Antibody Fv variants against a YdhG-like protein

The target was the YdhG-like domain-containing protein from Oceanospirillaceae.

Target sequence: MSDSWKPVTYVQLINLMSHNESQLEESFRPFWNAIRLPAAELWQQHPWGNEGCGFWVLATAGRHCIYYNDLTEGFSVGQFERWGHIINYQKSKAGLQHAIDSLLQQEPLTESA

Starting Fv, numbered sequentially along each chain: VH: QVQLVQSGAEVKKPGASVKVSCKASGYNLTRRILHWVRQAPGQGLEWMGYIIPKFGFTNYHQNFKDRVTMTRDTSISTAYMELSRLRSDDTAVYYCARMKLRLGRVVGFDPWGQGTTVTVSS VL: DIVMSQSPSSLSASVGDRVTITCKSSQSLYDSNSGLNKLAWYQQKPGKSPKLLIYWADNLQSGVPDRFSGSGSGTDFTLTISSLQPEDFATYYCQQVRSGWTFGQGTKLEIK

All structures and binding effects described here were inferred by computation, not measured.

Step 1. Heavy-chain V106I enlarged a CDR-H3 valine that rested against target F28. Binding was predicted to stay about the same, so the starting design remained the running best. The isoleucine lay against target E25 and hydrogen-bonded to it through its own backbone, perhaps an even trade for the F28 contact.

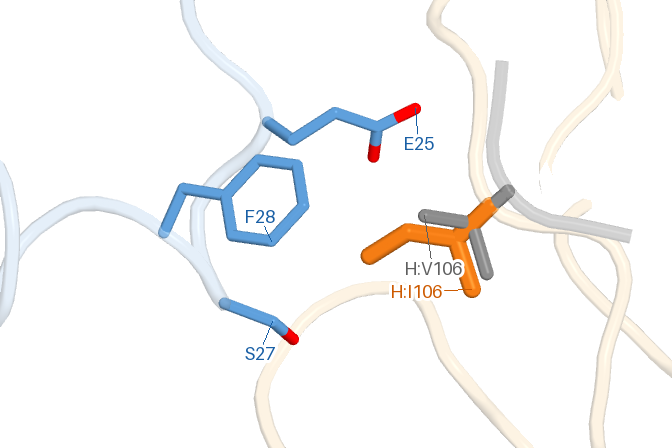
Heavy-chain V106I, with the old side chain gray, the new one orange and target E25, S27 and F28 blue. Dashes in these pictures mark polar contacts in a single prediction; only those that persist from model to model count as bonds in the text.

Step 2. Heavy-chain G104Y put an aromatic ring on a CDR-H3 glycine that grazed target Q97 and D101. The swap was expected to leave affinity essentially unchanged and was not kept. The tyrosine leaned on target D101, a contact that apparently added little.

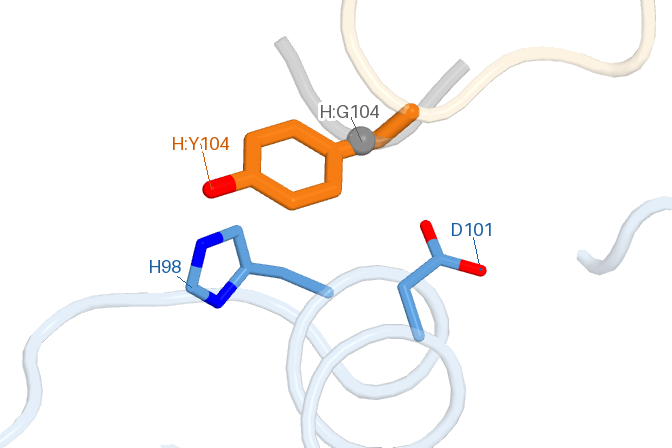
Heavy-chain G104Y with target H98 and D101.

Step 3. Heavy-chain F55S replaced a CDR-H2 phenylalanine nestled among target F31, A61, L103 and L104. This variant was predicted to bind far worse and was dropped. It could not be placed reliably on the target, so its contacts were unknown. A small polar serine probably could not cover that hydrophobic patch.

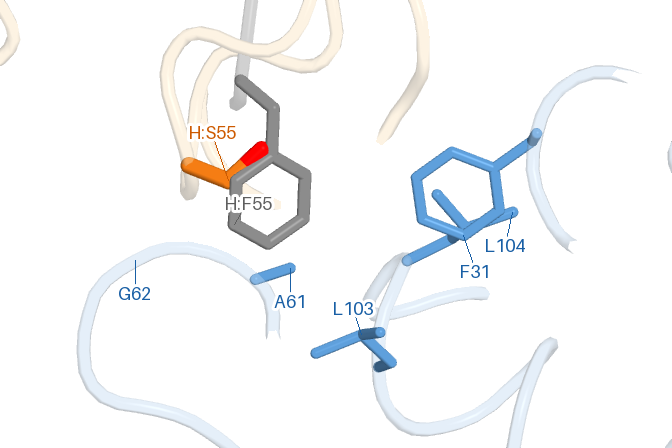
Heavy-chain F55S with target F31, A61, G62, L103 and L104.

Step 4. Light-chain W101F shrank a CDR-L3 aromatic residue that touched target S27. The swap was predicted to strengthen binding and entered the running best. Phenylalanine kept that contact, while light-chain S99 eased away from target E26. The smaller ring may have fitted more comfortably, but the contacts did not explain the gain.

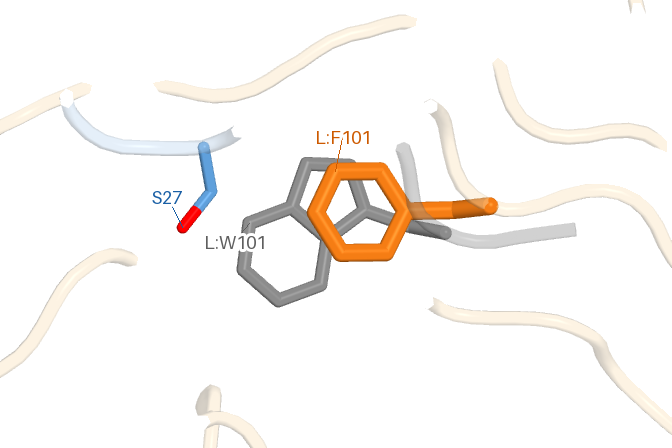
Light-chain W101F with target S27.

Step 5. Heavy-chain K54N changed a CDR-H2 lysine that hydrogen-bonded to the backbone of target L103. It was expected to reduce affinity, and lysine stayed. Asparagine bonded to the backbone of target Q106 instead, and heavy-chain R31 lost its packing against target E107. A short polar side chain may have suited this site less well than one with a longer hydrocarbon stem.

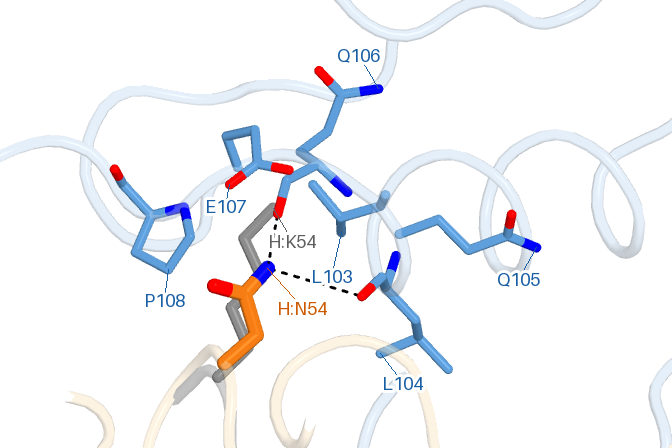
Heavy-chain K54N with target residues L103 through P108.

Step 6. Light-chain S99N lengthened a CDR-L3 serine that now only brushed target E26. Predicted binding hardly moved, and the swap was set aside. Asparagine restored closer contact with E26, which suggested that this contact was worth little.

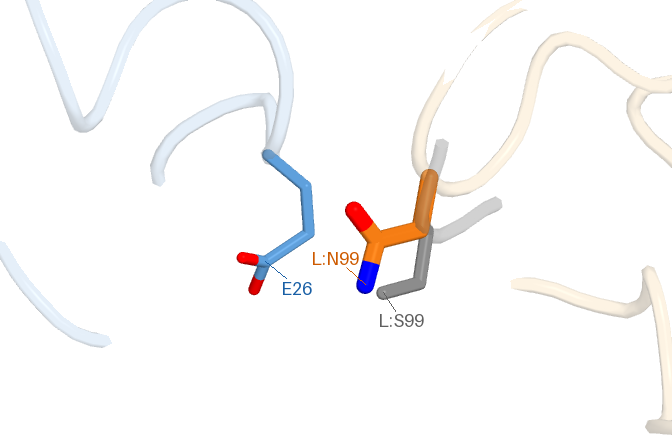
Light-chain S99N with target E26.

Step 7. Heavy-chain R32G removed a CDR-H1 side chain that had no consistent contact with the target. The variant was predicted to bind better and became the running best. The glycine backbone formed a hydrogen bond with the backbone of target L104. Less bulk or greater flexibility probably let the loop settle into that position.

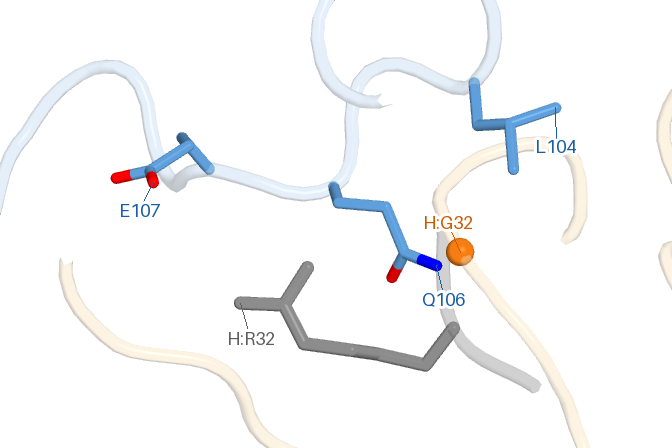
Heavy-chain R32G with target L104, Q106 and E107.

Step 8. Light-chain K38Y replaced the CDR-L1 lysine that formed a salt bridge with target E25. The swap was predicted to weaken binding greatly and was discarded. The modelled complex was too uncertain to assign new contacts. Losing the positive charge was the likely cause, especially since acidic light-chain D31 had also started out near target E25.

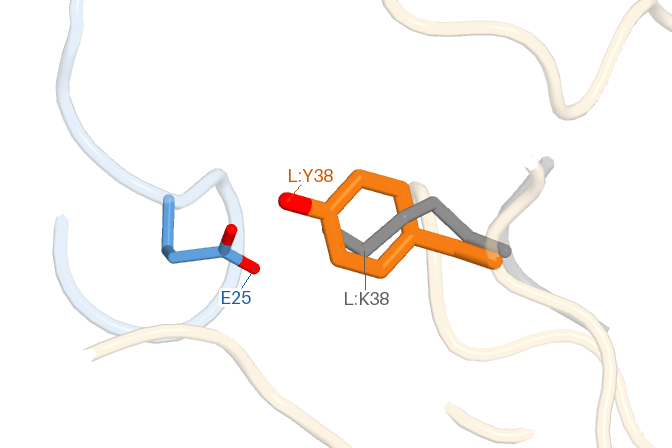
Light-chain K38Y, laid onto the earlier design's pose, with target E25.

Step 9. Heavy-chain F55M put a flexible side chain in place of the ring touching target F31, A61, L103 and L104. This was expected to reduce affinity, so phenylalanine was retained. Methionine reached F31 and A61 but neither leucine. Heavy-chain K54 gained contact with target L104, while heavy-chain G32 lost its hydrogen bond there. Incomplete coverage of the patch probably contributed to the decline.

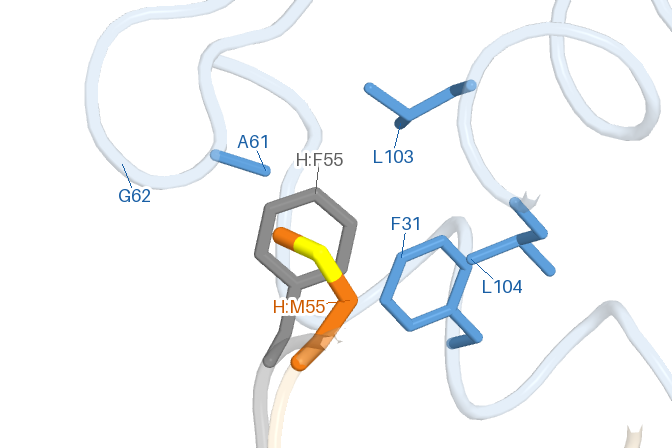
Heavy-chain F55M with target F31, A61, G62, L103 and L104.

Step 10. Heavy-chain F57I altered another CDR-H2 phenylalanine, which lay across the helical target residues P30, F31 and A34. The variant was predicted to bind worse and was not kept. Isoleucine touched only F31. Elsewhere, heavy-chain R31 gained a salt bridge with target E107, and heavy-chain R105 lost a hydrogen bond to the target Q23 backbone. The branched side chain seemed unable to span the helix as the flat ring had.

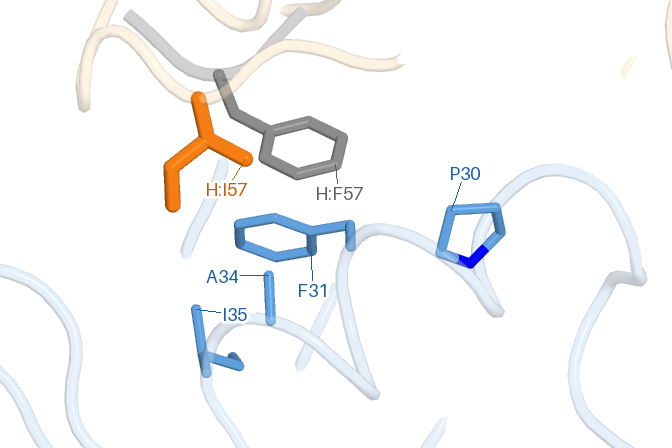
Heavy-chain F57I with target P30, F31, A34 and I35.

Step 11. Heavy-chain F57G removed the same ring from target P30, F31 and A34. It was expected to reduce affinity sharply, and the running best stood. Glycine made no lasting contact with the target. New contact between heavy-chain K54 and target Q105 apparently could not make up for leaving the helix face uncovered.

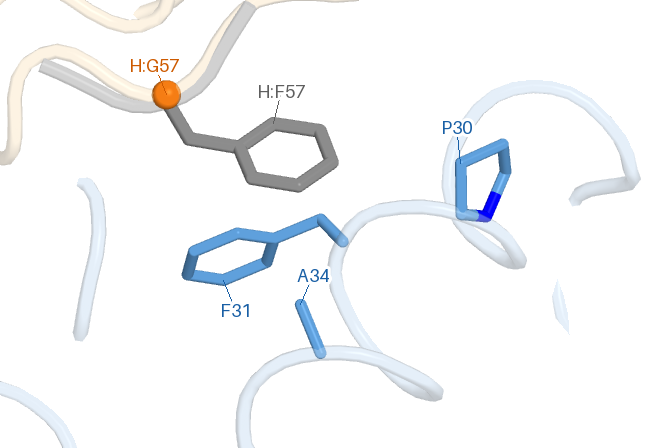
Heavy-chain F57G with target P30, F31 and A34.

Step 12. Heavy-chain F55W enlarged the ring seated among target F31, A61, L103 and L104. The swap was predicted to weaken binding and was dropped. Tryptophan exchanged the L104 contact for target H64 and hydrogen-bonded to the target L103 backbone. Heavy-chain K54 lost its own bond to that backbone, and heavy-chain R105 lost its packing against target E25. The larger ring may have fitted the patch less closely and disturbed its neighbors.

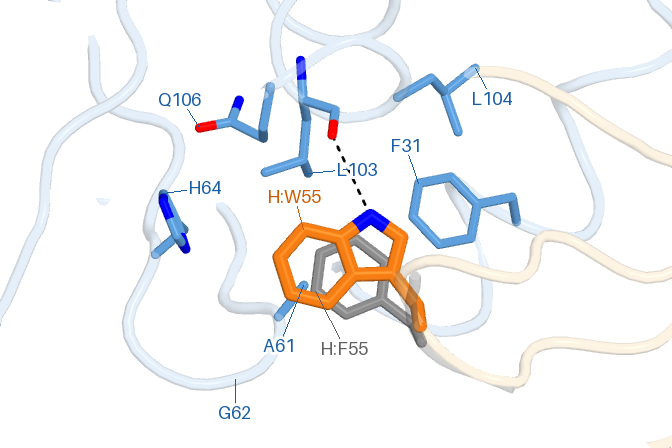
Heavy-chain F55W with target F31, A61, H64, L103 and L104.

Step 13. Heavy-chain G104A+V106I was combined with light-chain N33A. In the running best, the heavy-chain G104 backbone hydrogen-bonded to target E107, and heavy-chain V106 touched target E25. Light-chain N33, in CDR-L1, lay against target Q23 and hydrogen-bonded to it and to the target S22 backbone. Together the swaps were expected to enhance affinity, and all three were carried forward. Heavy-chain A104 met target Q97, H98 and D101, with its backbone bonded to Q97. Heavy-chain I106 touched target E25 and F28, with its backbone bonded to E25. Light-chain A33 still touched target Q23 but lacked the hydrogen bonds. Heavy-chain R31 gained a salt bridge with target E107, while heavy-chain N59 left target P30. A closer CDR-H3 fit may have been responsible, but no single swap could be credited, and V106I alone had been neutral in step 1.

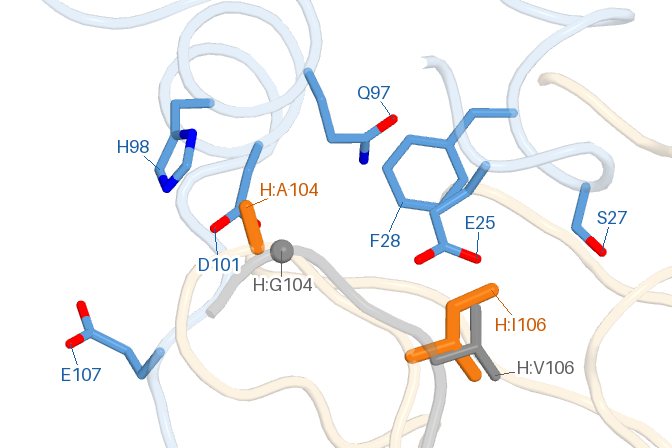
Heavy-chain G104A+V106I with target E25, F28, Q97, H98, D101 and E107.

Step 14. Heavy-chain K54L replaced the lysine bonded to the target L103 backbone with a hydrophobic residue. The variant was predicted to bind about equally well, leaving the running best unchanged. Leucine rested against target Q106 and P108, and this packing may have offset the lost hydrogen bond.

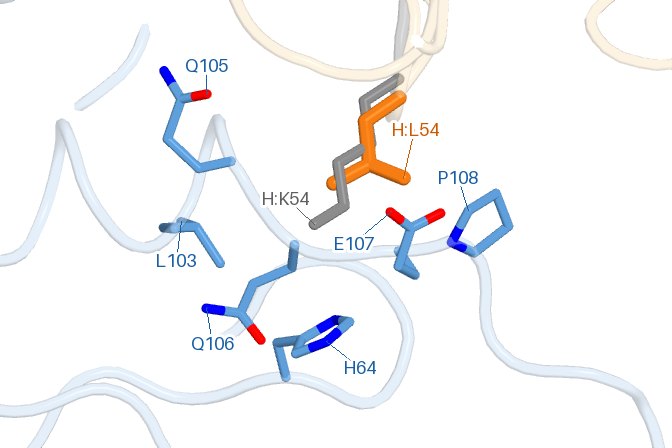
Heavy-chain K54L with target H64, L103 and Q105 through P108.

The best design overall came from step 13 and carried heavy-chain R32G+G104A+V106I and light-chain N33A+W101F. It was predicted to bind far better than the start, and its interface was modelled with confidence.

Final Fv: VH: QVQLVQSGAEVKKPGASVKVSCKASGYNLTRGILHWVRQAPGQGLEWMGYIIPKFGFTNYHQNFKDRVTMTRDTSISTAYMELSRLRSDDTAVYYCARMKLRLARIVGFDPWGQGTTVTVSS VL: DIVMSQSPSSLSASVGDRVTITCKSSQSLYDSASGLNKLAWYQQKPGKSPKLLIYWADNLQSGVPDRFSGSGSGTDFTLTISSLQPEDFATYYCQQVRSGFTFGQGTKLEIK

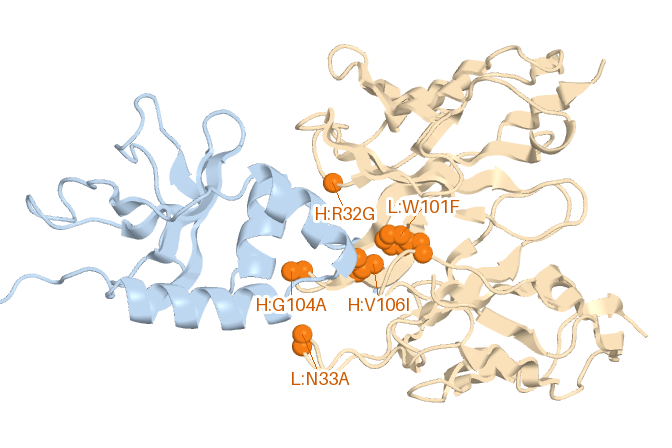
The whole final complex, with the target pale blue, the binder pale orange and side chains that differ from the start as orange spheres.

The predictions favored a binder that covered the target's hydrophobic helical surface with phenylalanines: heavy-chain F55 against target F31, A61, L103 and L104, and heavy-chain F57 against target P30, F31 and A34. Heavy-chain I33, I52, M99 and L101, which were never varied, extended that cover over target F28, F31 and L104. They also favored a positive charge at light-chain 38 opposite target E25, and the final model had further salt bridges from heavy-chain R105 to target E25 and heavy-chain R31 to target E107.

Around this core, the preferred residues were glycine at heavy-chain 32 for backbone pairing with target L104, phenylalanine over tryptophan at light-chain 101, and lysine or leucine at heavy-chain 54. Heavy-chain A104 and I106 with light-chain A33 were supported only as a set. The predictions argued against asparagine at heavy-chain 54, methionine or tryptophan at heavy-chain 55, and isoleucine at heavy-chain 57. They argued most strongly against cutting either CDR-H2 phenylalanine down to a very small residue or trading light-chain K38 for tyrosine.